Fitting a helical minibinder to a Bacillaceae phospholipase

The site on this phospholipase from the Bacillaceae poses a problem of mixed chemistry. One side is a helix that displays Y86, V89 and F93 among polar side chains. The other is loop, where F15, F18 and P19 sit beside accessible backbone groups. A binder has to cover the greasy surfaces without leaving polar atoms stranded away from water. Every structure and effect on binding here comes from a model, and nothing has been assayed.

Target sequence: MPRKRKDRRIRRPGFCVFPGYRYCGPGCSGPGEPINAVDAACRAHDECYRIKKDYCACDRAFLKRLKKLQTPETQEGRHAHTLYQYMKVQKTFTCF

Starting binder, 85 residues: NFRKLLWKLIKYEFLAQIAYQELQEYQQERRRRRRGEGSEEIEEQIEQAEENLRVSMREFMRLARLMSGRQLEFAARLFEKLMNQ

The two are predicted to dock like this:
């Protein structure tokens, strides 16, 4: 049986942080089309992390996108706000 | 490698908080809904949020066991500071 991964390297839980989303969260990588603009921003951020190895730049770009999507009026907008707060913290660790 | 461990611990603390907030929102939505309005969908959303909370708290505790009391105090103060910015 071909096994592809080492257990120790994949100890983090894989889950999408918001029910129904496809790209937001550790190990949250589809499949399918993003369900909304916030999910699309998450997919772009996932791709950025995969390609560039400049995590600081990826986080800054993600924050810029999320900032424009925030609104208290919709669930999507509230999700954007939550991710924005979370990513501000993550940027602190990736940009230092 | 305290900086890396600290980052991971803080990350799972945030993920747990997000899961808790989602869980409360869906539970509140369930209380508002009339009988028959997408009840299976909301129950599935609640189950996902509960799983997210359980998993993130498990990882938080696993990482916390690798830290000293002083390191945990520092992490708690940092998390509180970051939540208030």
């Amino acid at each position: 049986m071909p096994r592809k991964r080492k257990d120790r390297r994949i100890r983090r839980p894989g889950f999408c942080v918001f029910p129904g989303y496809r790209y937001c969260g550790p190990g949250c990588s589809g499949p399918g089309e993003p369900i909304n603009a916030v999910d699309a921003a998450c997919r772009a951020h996932d791709e950025c992390y995969r390609i560039k190895k400049d995590y600081c730049a990826c986080d800054r770009a993600f924050l810029k996108r999320l900032k424009k999507l925030q609104t208290p009026e919709t669930q999507e907008g509230r999700h954007a706000h939550t991710l924005y707060q979370y990513m501000k913290v993550q940027k602190t660790f990736t940009c230092f | 490698n305290f900086r890396k461990l600290l980052w991971k611990l803080i990350k799972y603390e945030f993920l747990a908080q997000i899961a808790y907030q989602e869980l409360q929102e869906y539970q509140q939505e369930r209380r508002r809904r009339r009988r028959g309005e997408g009840s299976e969908e909301i129950e599935e959303q609640i189950e996902q949020a509960e799983e997210n909370l359980r998993v993130s708290m498990r990882e938080f505790m696993r990482l916390a066991r690798l830290m000293s009391g002083r390191q945990l105090e520092f992490a708690a103060r940092l998390f509180e500071k970051l939540m208030n910015q």

The binder's first helix runs along the target helix and reaches the loop, its second lies against the loop, and its third contributes L82. Swaps always refer to the binder. Each mutant is built from and compared with the best design so far, called the reference.

The predicted binding outcome for L15I/Q21R/S56L is a large loss. Binder L15 normally nestles among target F15, P26 and Y86, with S56 against target F15 and Q21 just grazing target T82. The mutant cannot be placed reliably. Branching at 15 or bulk at 56 could spoil the fit around that phenylalanine.

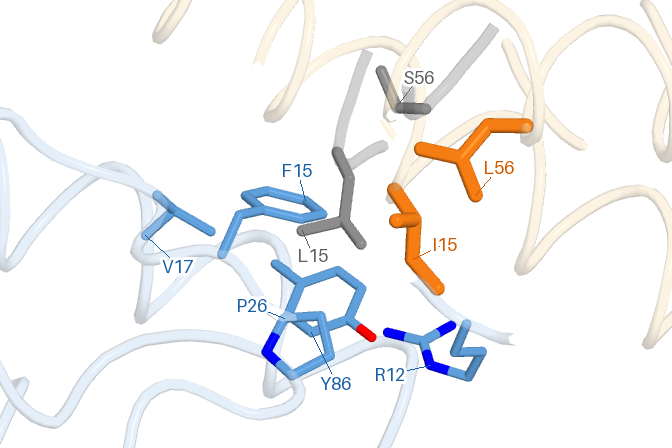
L15I and S56L near target F15, P26 and Y86, with old side chains gray, new ones orange and target residues blue. Throughout, dashed lines are the polar contacts of just the one model drawn; the text counts only contacts that most of the models share.

For I10E/Y12L/E59Q, the computed call is much worse. In the reference, I10 brushes target V89, E59 rests on target P13 and Y12 has no lasting contact. No clear binding mode remains, perhaps because E10 brings charge to a nonpolar patch.

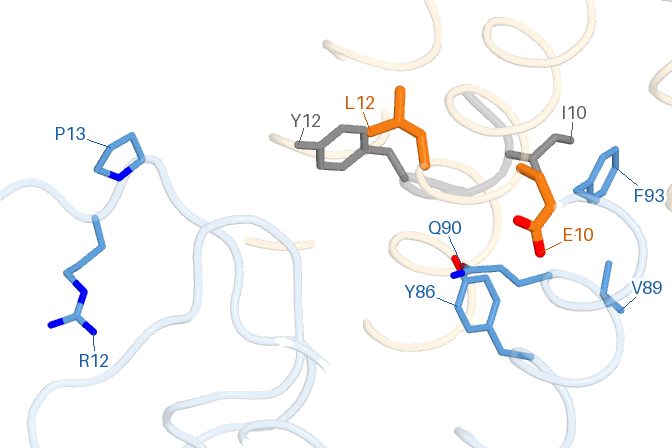
I10E and Y12L with target P13, V89 and F93.

F14W/Y26L/Q45I appears to impair predicted binding. Binder F14 lies against target Y86 and V89, while Y26 and Q45 flank target P19. The new arrangement is uncertain, but leucine cannot reproduce the hydrogen bond from Y26 to target Q75, which is one possible cost.

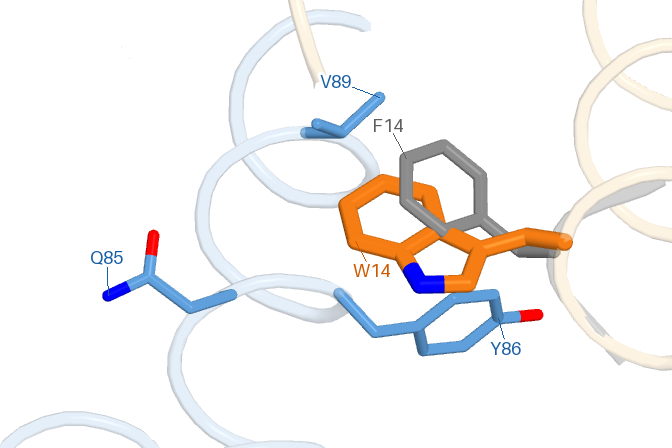
F14W beside target Q85, Y86 and V89.

Y12A/Q85N comes out as a large predicted loss, with no dependable docking. Binder Y12 makes no persistent contact, and the binder's terminal Q85 only skims the target's Q85, K88 and V89. These contacts do not explain the result.

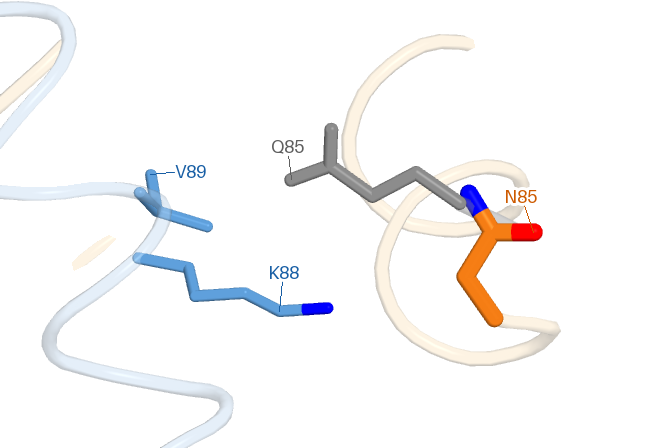
Q85N near target K88 and V89.

The model's call on R3F/W7K is much worse. Binder W7 covers target Q90 and F93, while R3 lightly meets target T92, F93 and F96. The mutant's position is unresolved. Lysine is a plausible liability, since it replaces a broad ring with a flexible, charged chain.

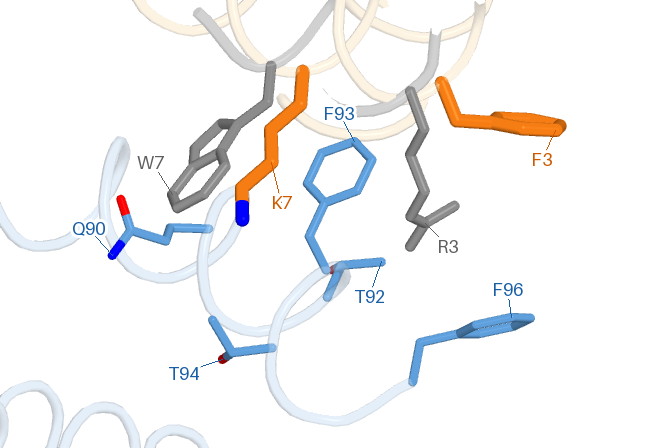
W7K and R3F near target Q90, F93 and F96.

F14Y/E22L/L78H is predicted to impair binding severely, and the model finds no convincing complex. Binder E22 leans on target F18 and hydrogen-bonds to target H79, a bond leucine cannot make. The mutant also adds a hydroxyl near target Y86 and V89 and changes L78, which has no regular target contact, so the cause stays open.

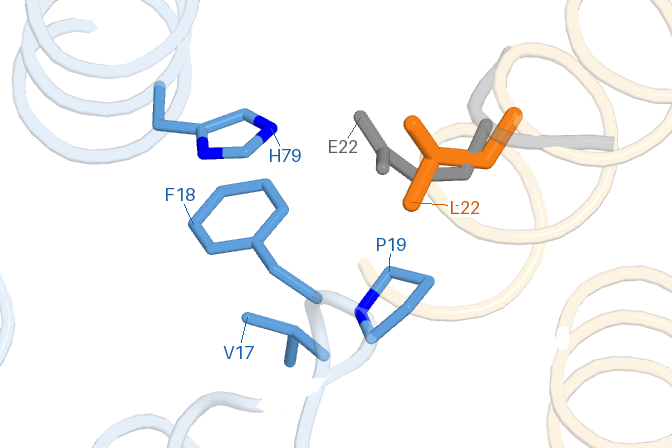
E22L beside target F18, P19 and H79.

Against the reference, F14I/L15K/E59N is a large computed loss. The original side chains touch target Y86 and V89 from position 14, F15, P26 and Y86 from 15, and P13 from 59. With no trustworthy placement to inspect, a reasonable suspect is the lysine charge entering leucine's hydrophobic niche.

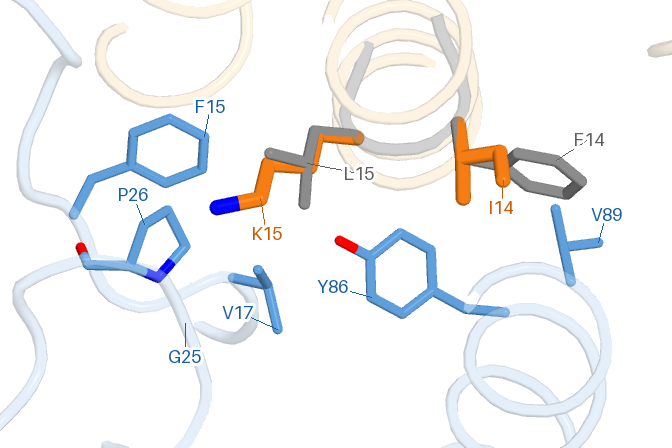
L15K and F14I, laid onto the earlier design's pose, with target F15, P26, Y86 and V89.

For L6D/F14H, the prediction is much worse. Binder L6 sits against target F93, and F14 against target Y86 and V89. The mutant has no well-defined docking. Aspartate is a poor cover for an aromatic ring, though the histidine may contribute too.

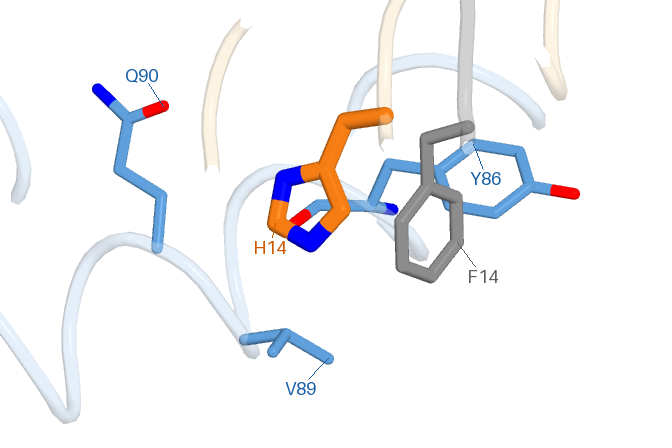
F14H near target Y86, V89 and Q90.

N52L/E59D appears to weaken modelled binding greatly, leaving the complex undefined. Binder N52 touches target F15 and hydrogen-bonds to the backbone of target C16. Leucine is similar in size but cannot supply that bond, and the shorter D59 may fall short of target P13.

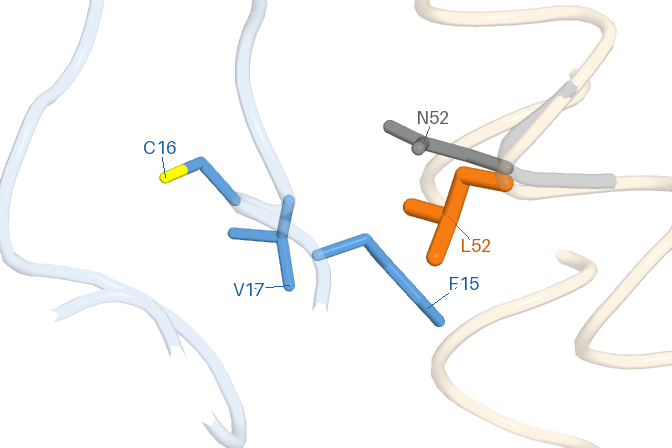
N52L, laid onto the earlier design's pose, with target F15, C16 and V17.

The predicted outcome for F14Q/V55I is a large gain. Q14 keeps phenylalanine's contacts with target Y86 and V89 and adds hydrogen bonds to target Q90 and the Y86 backbone. I55 holds target F15 but gives up P13. Nearby, binder W7 trades packing against target Q90 for a hydrogen bond, I10 reaches target F93, and I18 reaches target Y86.

Glutamine's flexible stem and amide tip seem to suit this half-polar surface. Still, neither swap is tested alone, and the earlier mutants at 14 all carry other changes. Both swaps enter the reference.

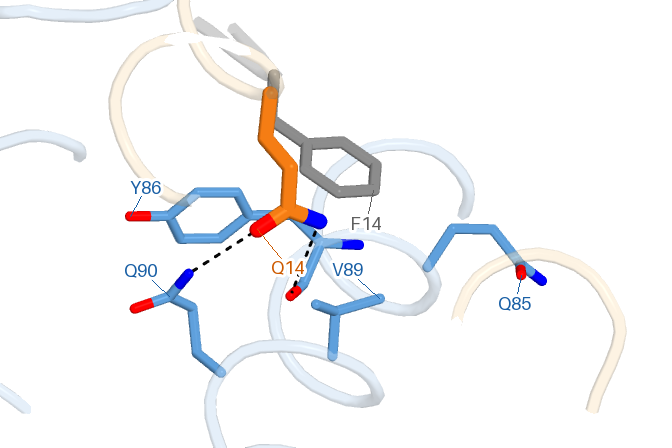
F14Q among target Y86, V89 and Q90.

On Q21K/E47M, the computed call is much worse. Binder Q21 is marginal to target T82, but E47 now forms a salt bridge with target R11. Methionine cannot pair with that charge, which may be why the mutant finds no settled position.

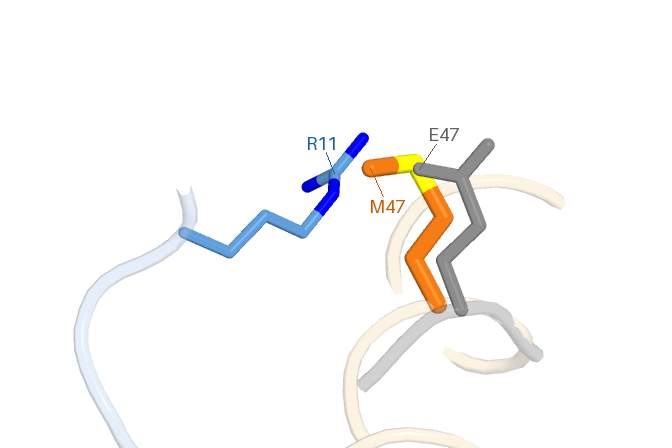
E47M, laid onto the earlier design's pose, with target R11.

I18A/E47D is expected to impair binding severely, with no credible docking. Binder I18 fills space against target T82 and Y86, where alanine would probably leave a gap. Aspartate keeps the charge of E47 but may not reach target R11.

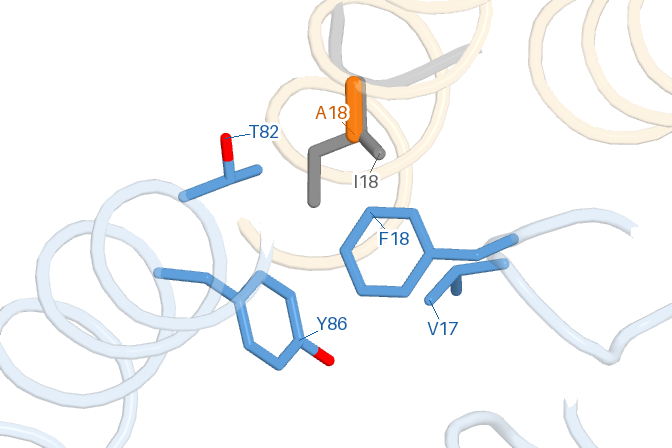
I18A, laid onto the earlier design's pose, with target F18, T82 and Y86.

Relative to the reference, Q45N/Q48E/E51R is a predicted gain. Positions 45 and 48 both stay against target P19, and the hydrogen bond from 48 moves from the backbone of target C16 to that of G20. Where E51 only grazed target R11, R51 bonds to the backbone of target G14. Binder E22 picks up target P19, while Q14 loses its bond to the Y86 backbone.

Carboxylates can accept hydrogen bonds from backbone NH groups and arginine can donate to carbonyls, so the loop may be better satisfied. All three swaps are carried forward, without separate credit.

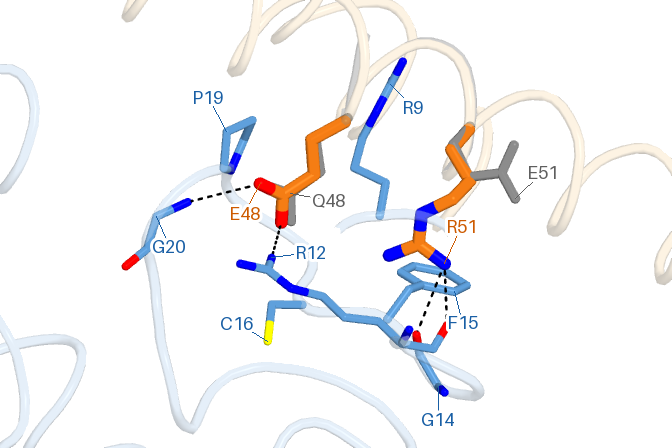
Q48E and E51R along target G14, C16, P19 and G20.

For I10Y/E47Q/E48D, the model's call is much worse. D48 still touches target P19 but loses the G20 bond, as might be expected of a shorter chain. Y10 meets target Y86 and V89 in place of F93. Binder L6 also leaves target F93, K11 leaves target Y86, and W7 touches target Q90 without bonding, suggesting a disturbed first helix. Position 47 now has no stable contact in either design.

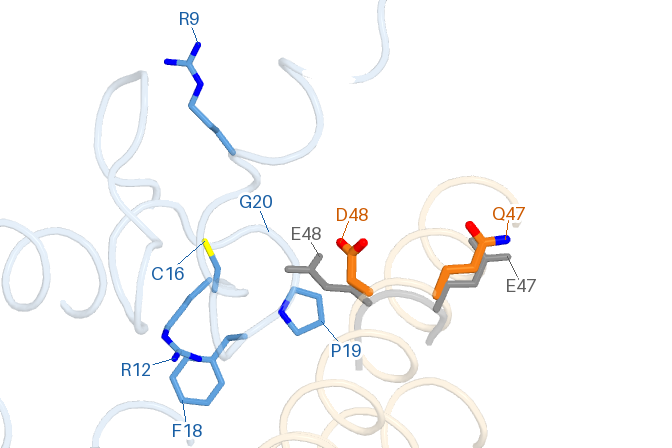
E48D and E47Q near target R12, P19 and G20.

R3F/Q28A appears to impair predicted binding heavily. In this reference, R3 lies against target F93 and hydrogen-bonds to the backbone of F93 and F96. Phenylalanine keeps only the packing. Binder W7 and Q14 also lose their bonds to target Q90, and K11 loses touch with it. Position 28 is off the interface before and after, which points toward R3F without proving it.

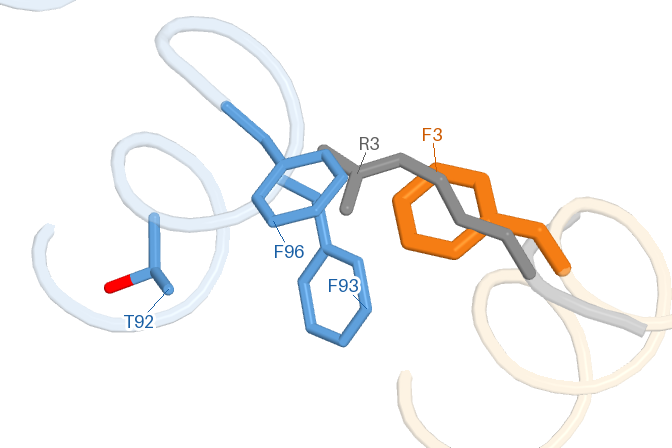
R3F beside target T92, F93 and F96.

The computed outcome for R3F/K4R/K81R is a large loss, with no reliable bound structure. Neither lysine holds the target, and both swaps keep their charge. Removal of R3's backbone bonds is again the likeliest explanation.

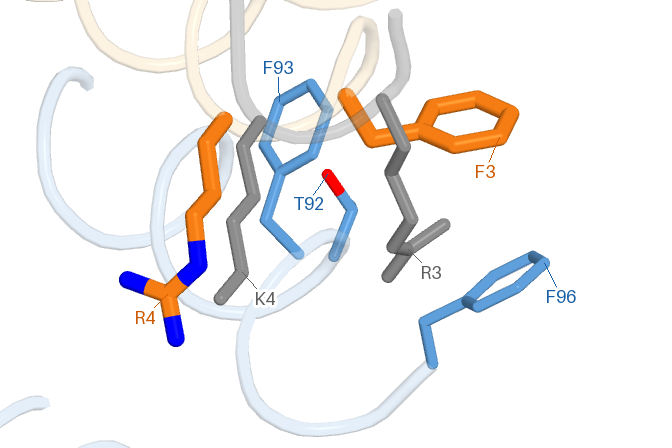
R3F and K4R near target T92, F93 and F96.

The best design overall is F14Q/Q45N/Q48E/E51R/V55I. It is predicted to bind far better than the start, with a confidently modelled interface.

Final sequence: NFRKLLWKLIKYEQLAQIAYQELQEYQQERRRRRRGEGSEEIEENIEEAERNLRISMREFMRLARLMSGRQLEFAARLFEKLMNQ

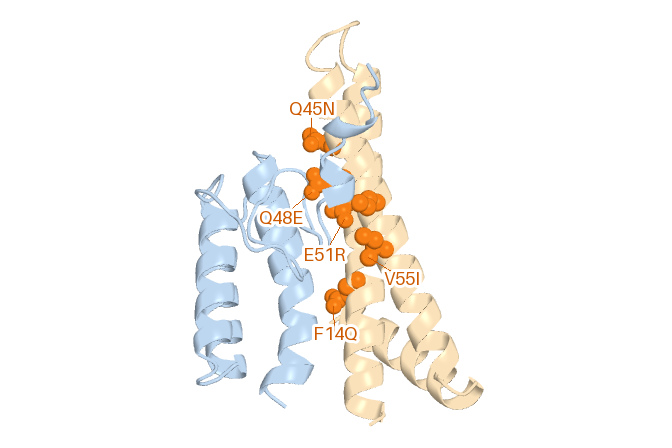
The final complex, with target in pale blue, binder in pale orange and side chains that differ from the start as orange spheres.

The predictions favor a binder that covers this target's rings and bonds to the polar groups beside them. Along the target helix, binder L6, W7, I10 and L82 provide nonpolar cover for F93. Binder R3 supplies a long donor for the nearby backbone, and W7 and Q14 bond to target Q90. Hydrophobic L15 and I18 span the target's helix and loop, touching Y86 on one side and F15 or F18 on the other.

At the loop, the favored pattern is aliphatic I55 against target F15, with polar E48, R51 and N52 reaching the backbone of target G20, G14 and C16. Binder E22 and Y26 join N45 around target P19 while bonding to target H79 and Q75, respectively.

Because the swaps come in groups, the cautions are inferences. The predictions argue against charge at binder positions 6, 7, 10 and 15, tyrosine at 10, shorter side chains at 18 and 48, and purely hydrophobic replacements for the hydrogen-bonding residues at 3, 22, 26 and 52.